The target is a GyrI-like small molecule binding domain-containing protein from Streptomyces: MRYRIVEKEEFRVVGRKARVPLVHEGGNPAIAGFVRGIGPETLGRITALSDQGPAGIVGVSDRLDPSRAEGTELDYHHGVVTCAEAPEDMDVLAVPAGI

The starting design is a 94-residue minibinder: MFKFDLSEEKQDEFINIIIKLLIDLKDVFNTDGIYLIFEFEDDDKDVYFGIYVPENKEYIIWTFKNGEKMYKFAKELYKNREKIIEEIKKIIKQ

The predicted pose of the binder on its target:
Amino acid sequence: MRYRIVEKEEFRVVGRKARVPLVHEGGNPAIAGFVRGIGPETLGRITALSDQGPAGIVGVSDRLDPSRAEGTELDYHHGVVTCAEAPEDMDVLAVPAGI
Amino acid sequence: MFKFDLSEEKQDEFINIIIKLLIDLKDVFNTDGIYLIFEFEDDDKDVYFGIYVPENKEYIIWTFKNGEKMYKFAKELYKNREKIIEEIKKIIKQ
């Protein structure tokens, strides 16, 4: 499988997030329900903010419980990579560089 | 809600596979500073899956013709994750 390596400085993901349980087998109903519940109007507003690569809607996970045990929690972000100011009703994930 | 060419069940499974892979990568590299990023796009362009390594300022990107191919790749990657982790180690340590 071919891959590319691209240089990227720090970036932000702006969209919506949910604190969800970690599920080791199959799908994750909490994430599924969260994503399906965003709705087309809000998703359109999120999509319109996209102004950097990677383009489009992205999924990013963060703040996992150190134990990584089933049922512990993590943040799932569903958003776009952007430099735009985040609306008050949206969540921001800052992804640093050089950590 | 997604303009992804995968069924909703496969989308749900794919997202969870990526989270499990992220856990393994964070454990192997002993860091919280690795991010897995995947794109949900409509059918009119390629989709991608990526690993961002903040320490290296590097984004490793695989591109696929559609979500079904990306889903199959993710399953194979997770199934063979020890092998792929070693390959990623070689790439990142450059």

The site is broad. The binder's helix 1 lies against target residues including Val23, Ile31 and Arg68. Its strand 1 pairs with the target's backbone around Gly59, and its strand 3 runs along the target's Arg4 to Lys8. All structures and binding outcomes here are computed, not measured. Each round mutates the best design so far, called the reference.

## Round 1: strand 1

Problem: How would L36A+I37E change engagement with the target?

Solution: Predicted engagement weakens greatly, so the starting design remains the reference. The binder's Leu36 only grazes the target, but Ile37 rests against the target's Phe11, Val58 and Val60. The mutant cannot be placed reliably. Burying a carboxylate in that hydrophobic patch is a plausible cause, though shortening Leu36 could also disturb the fold.

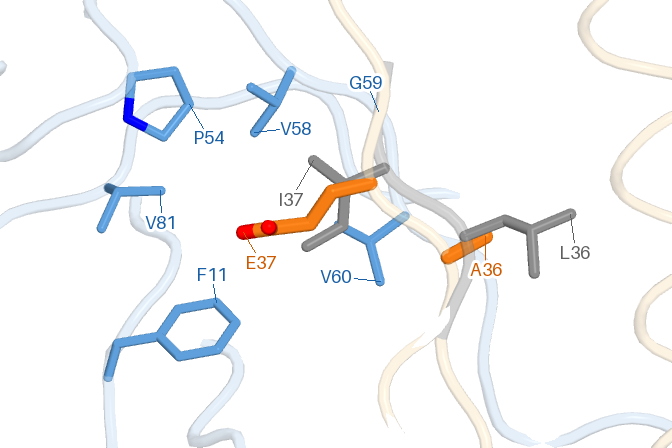
I37E and L36A near target Phe11, Val58 and Val60, with old side chains gray, new ones orange and target residues blue. Each close-up shows one of several predicted models, with close polar atoms joined by dashes; only those that persist from model to model count as bonds in the text.

## Round 2: strand 3

Problem: Tighter or looser binding after K57R+Y59M?

Solution: Much tighter, by prediction, and this becomes the reference. Arg57 keeps lysine's salt bridge to target Glu9. Met59 trades tyrosine's packing against target Val6 and Lys8 for Phe11, and both positions retain their backbone hydrogen bonds. Flexible methionine may fit this nonpolar surface better, but neither mutation is tested alone.

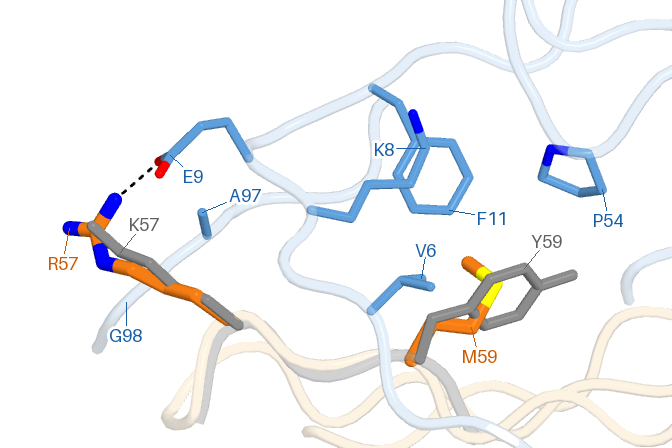
K57R and Y59M with target Val6, Lys8, Glu9 and Phe11.

## Round 3: position 57

Problem: Does binding survive R57F intact?

Solution: No, predicted binding weakens, and Arg57 stays. Phenylalanine preserves the backbone hydrogen bond to target Lys8 and touches Glu9, but loses the salt bridge and the contact with Ala97. Beside an acidic partner, positive charge appears more useful than a ring.

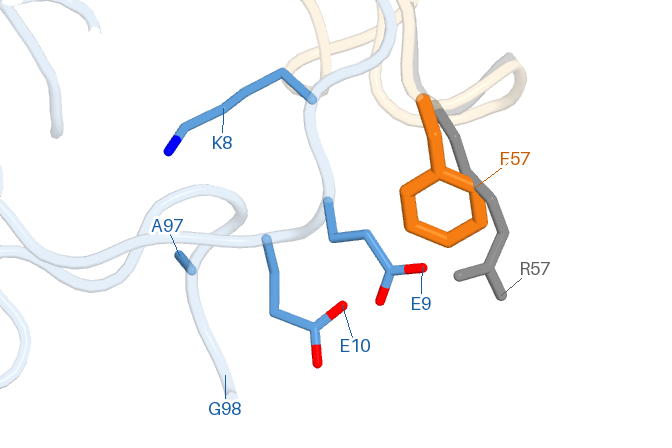
R57F with target Lys8, Glu9 and Ala97.

## Round 4: positions 1, 19 and 35

Problem: Does M1L+I19R+Y35K bind less or more avidly than the reference?

Solution: Far less avidly in the model, so all three are dropped. The binder's Met1 is peripheral, whereas Ile19 meets target Leu74 and Tyr35 meets target Val95 and Pro96. No dependable arrangement emerges for the mutant. Placing charges against two nonpolar patches probably hurts, although the blame cannot be divided.

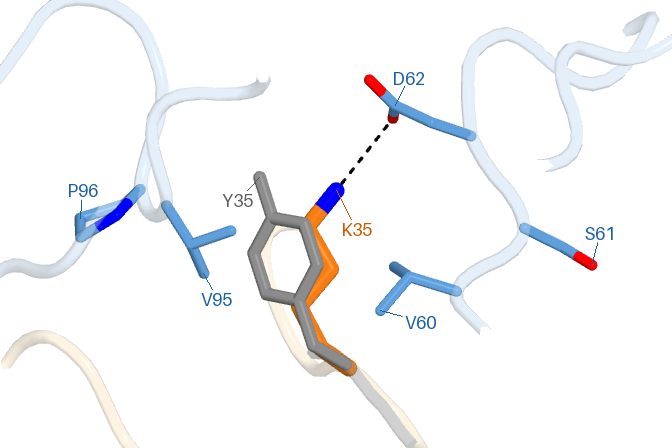
Y35K with target Val60, Val95 and Pro96.

## Round 5: position 39

Problem: What is the binding consequence of E39K?

Solution: Enhanced predicted binding, and Lys39 joins the reference. Glutamate merely skims the target from Ala55 to Val58, while lysine settles against Gly56. Its longer reach or reversed charge may help, but no salt bridge appears.

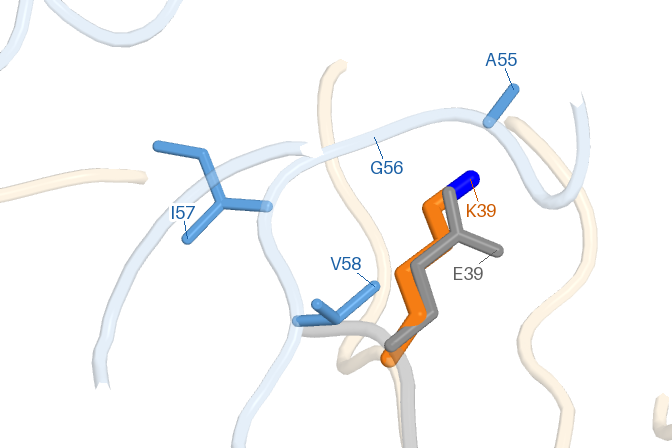
E39K with target Ala55 through Val58.

## Round 6: position 38

Problem: Is F38A an upgrade over the reference?

Solution: No, it is a predicted downgrade, and Phe38 stays. Alanine keeps the backbone hydrogen bond to target Gly59 but gives up the ring's packing against Gly59 and Tyr76. The binder's neighbouring Ile37 and Phe40 gain contacts, apparently without making up for the missing ring.

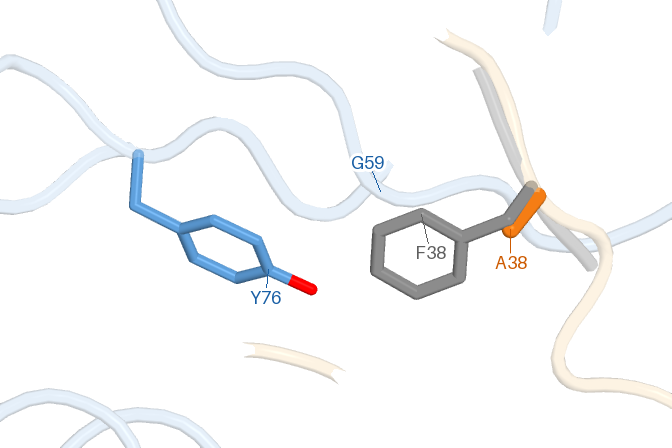
F38A with target Gly59 and Tyr76.

## Round 7: position 39 again

Problem: How would K39L change engagement?

Solution: It weakens modelled engagement, so Lys39 remains. Leucine loses the contact with target Gly56 and only brushes nearby residues. The binder's Tyr48 also loses its hydrogen bond to the backbone of target Ala55. Since lysine outperforms both glutamate and leucine, this position seems to prefer a long, positive side chain.

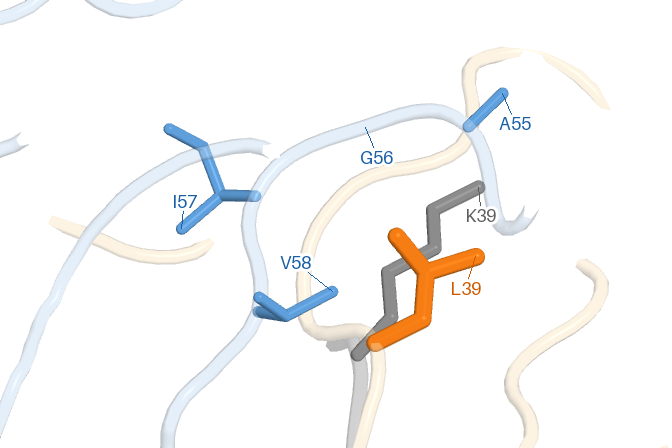
K39L with target Ala55 through Val58.

## Round 8: positions 13, 55 and 60

Problem: Tighter or looser after E13F+E55D+I60L?

Solution: Looser, as computed, and the reference holds. Phe13 gains contact with target Gly26, and Asp55 remains marginal. Leu60, however, loses isoleucine's packing against target Tyr3, while binder Ile91 leaves target Ile5. Altered branching at position 60 may matter, but its effect is not isolated.

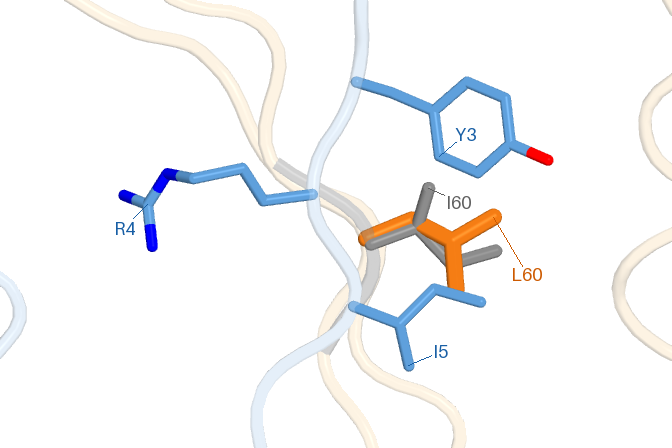
I60L with target Tyr3, Arg4 and Ile5.

## Round 9: position 63

Problem: Does binding survive T63D intact?

Solution: Yes, and it is predicted to improve, so Asp63 is carried forward. Threonine hardly engages target Arg4, whereas aspartate forms a salt bridge with it. The charge pair probably reinforces the strand pairing, since binder Ile61 already hydrogen-bonds to that arginine's backbone.

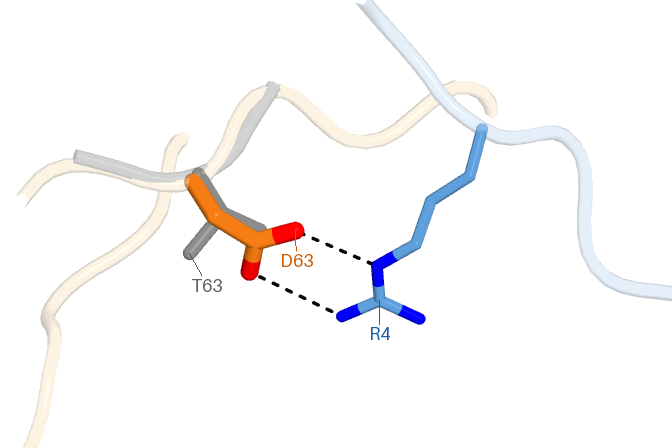
T63D with target Arg4.

## Round 10: positions 33, 54 and 58

Problem: Would you expect G33R+P54G+E58K to bind less or more avidly?

Solution: About equally avidly, by prediction, and the reference is unchanged. Arg33 newly reaches target Pro96 and hydrogen-bonds to the backbone of Ala97 and Gly98. Gly54 keeps proline's backbone bond to target Gly98. Lys58 still touches target Ile5 and adds a salt bridge to Glu7. The contacts do not explain why these additions bring no gain.

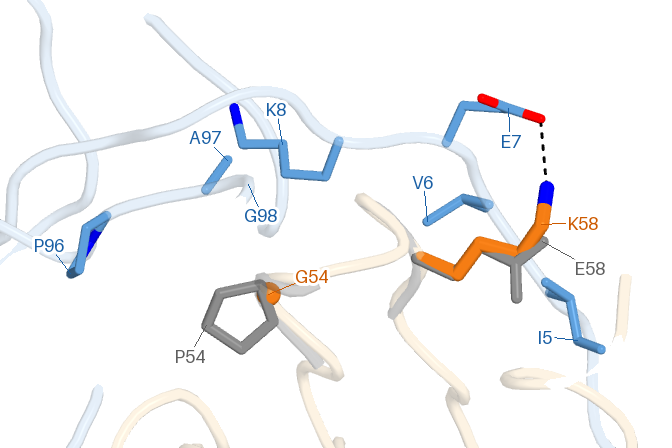
E58K and P54G with target Ile5, Glu7 and Gly98.

## Round 11: positions 2, 16 and 42

Problem: How would you summarise the effect of F2Y+N16F+D42K?

Solution: Reduced predicted binding, so none is kept. Tyr2 picks up target Leu43, and position 42 still has no stable contact. Phe16 lies along the target's Val23 to Gly26 loop but cannot make asparagine's hydrogen bonds to its backbone, and binder Lys20 loses its bond to target His24. Losing these polar contacts is a likely cause, though not one tested alone.

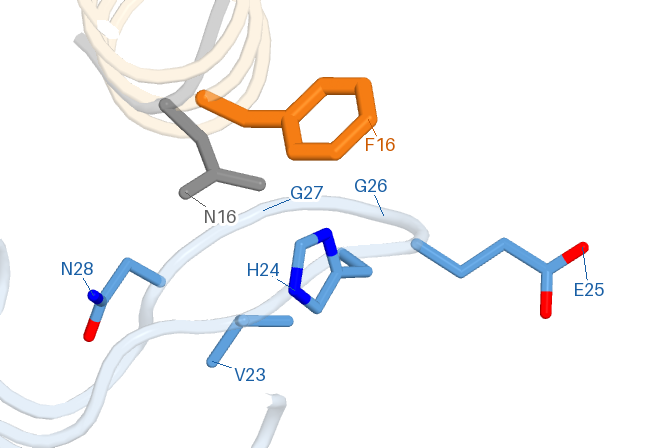
N16F with target Val23 through Asn28.

## Round 12: positions 15, 26 and 54

Problem: Is I15L+K26R+P54G an upgrade?

Solution: Yes, a predicted upgrade, and all three enter the reference. Leu15 keeps target Ile31 and exchanges Tyr76 for Ala32. Arg26 forms a salt bridge with target Asp62, where lysine made only glancing contacts nearby. Gly54 retains the backbone bond to target Gly98, and binder Asp12 gains one to target Asn28. Helix 1 may be better seated, but no single mutation can claim the gain.

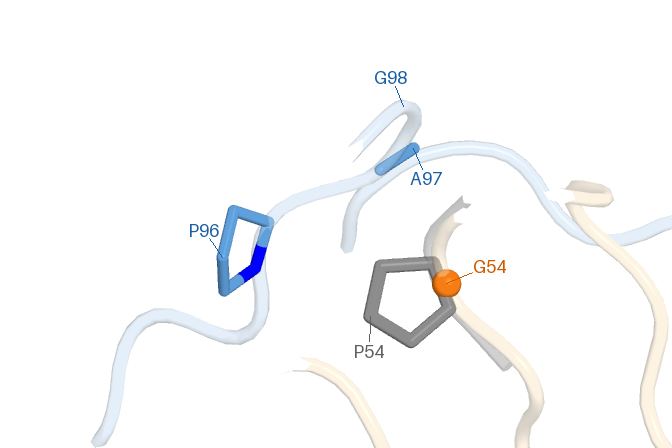
P54G with target Pro96, Ala97 and Gly98.

## Round 13: positions 26, 52 and 58

Problem: How would R26G+Y52L+E58F change engagement?

Solution: Computed engagement weakens sharply, and the reference stands. In the reference, Arg26 pairs with target Asp62, and Glu58 touches target Ile5. Tyr52 hydrogen-bonds to the backbone of target Lys8 while nestling against Phe11 and Val95. The mutant has no trustworthy placement. Losing the salt bridge or the tyrosine, or destabilising the helix with glycine, could each contribute.

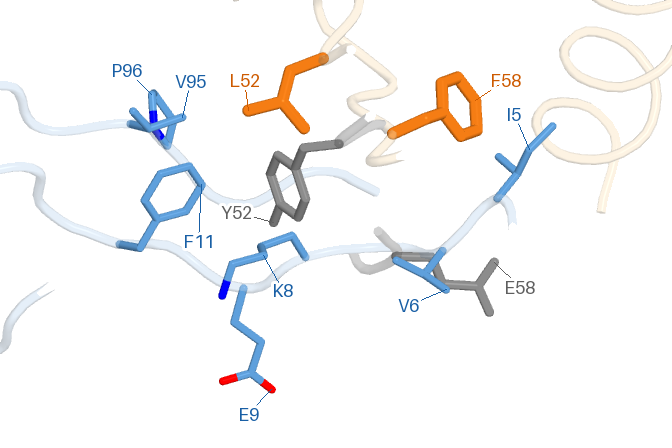
Y52L and E58F with target Ile5, Lys8, Phe11 and Val95.

## Round 14: position 23

Problem: Tighter or looser after I23D?

Solution: Looser in the prediction, so Ile23 stays. Isoleucine sits against target Leu22, Leu64 and Arg68. Aspartate gains a salt bridge and a hydrogen bond with Arg68 but loses Leu22. Stripping water from a carboxylate beside leucines probably costs more than the new bonds repay.

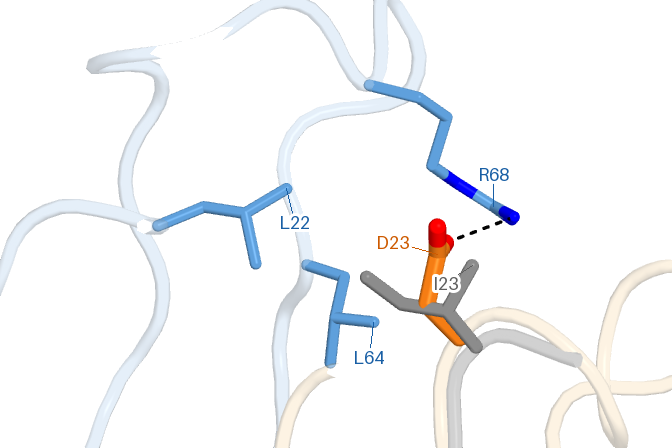
I23D with target Leu22, Leu64 and Arg68.

## Round 15: position 8

Problem: Does binding survive E8D intact?

Solution: Yes, predicted binding is about the same, and the reference keeps Glu8. Aspartate forms a salt bridge with target Arg36, which glutamate scarcely contacts. The pair may be too exposed or too easily broken to add much.

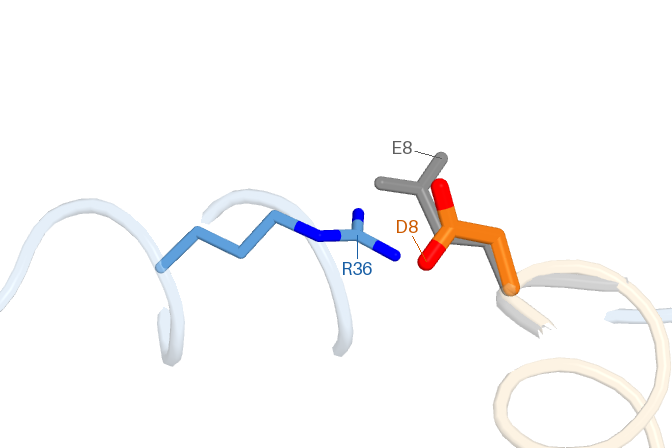
E8D with target Arg36.

## Round 16: positions 8 and 62

Problem: Does E8D+W62F bind less or more avidly than the reference?

Solution: About equally avidly, as modelled, so neither is adopted. This time Asp8 has no lasting target contact, consistent with a fragile salt bridge. Phe62 covers target Met1 and Tyr3 as tryptophan does, and adds Arg2, suggesting that a smaller ring suffices.

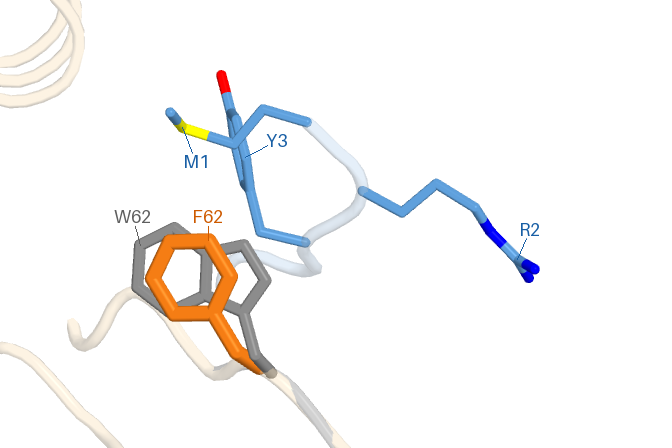
W62F with target Met1, Arg2 and Tyr3.

## What the target wants

The best design carries I15L+K26R+E39K+P54G+K57R+Y59M+T63D and is predicted to bind far better than the start: MFKFDLSEEKQDEFLNIIIKLLIDLRDVFNTDGIYLIFKFEDDDKDVYFGIYVGENREMIIWDFKNGEKMYKFAKELYKNREKIIEEIKKIIKQ

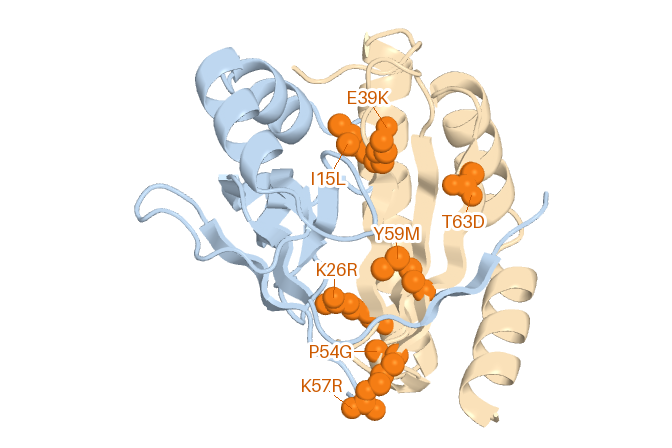
The final complex, with the target pale blue, the binder pale orange and side chains that differ from the start as orange spheres.

The predictions favor a binder that pairs its backbone with two stretches of the target, through binder positions 38 and 40 and through 57, 59 and 61. Around these, they favor nonpolar packing, most directly a ring at 38 and a hydrophobic side chain at 23. Combined mutations also suggest keeping the binder's Leu15, Ile19, Tyr35, Ile37, Tyr52, Met59 and Ile60, while position 62 accepts tryptophan or phenylalanine.

Among polar residues, the predictions favor a positive side chain at 57 facing target Glu9, aspartate at 63 facing target Arg4, and lysine at 39. Less directly, they support arginine at 26 for target Asp62 and asparagine at 16 for the target's loop backbone.

They argue against putting charges into hydrophobic patches and against trading well-placed polar bonds for bulk. A new salt bridge alone is no promise of better predicted binding, because its worth appears to depend on its surroundings and on what it replaces.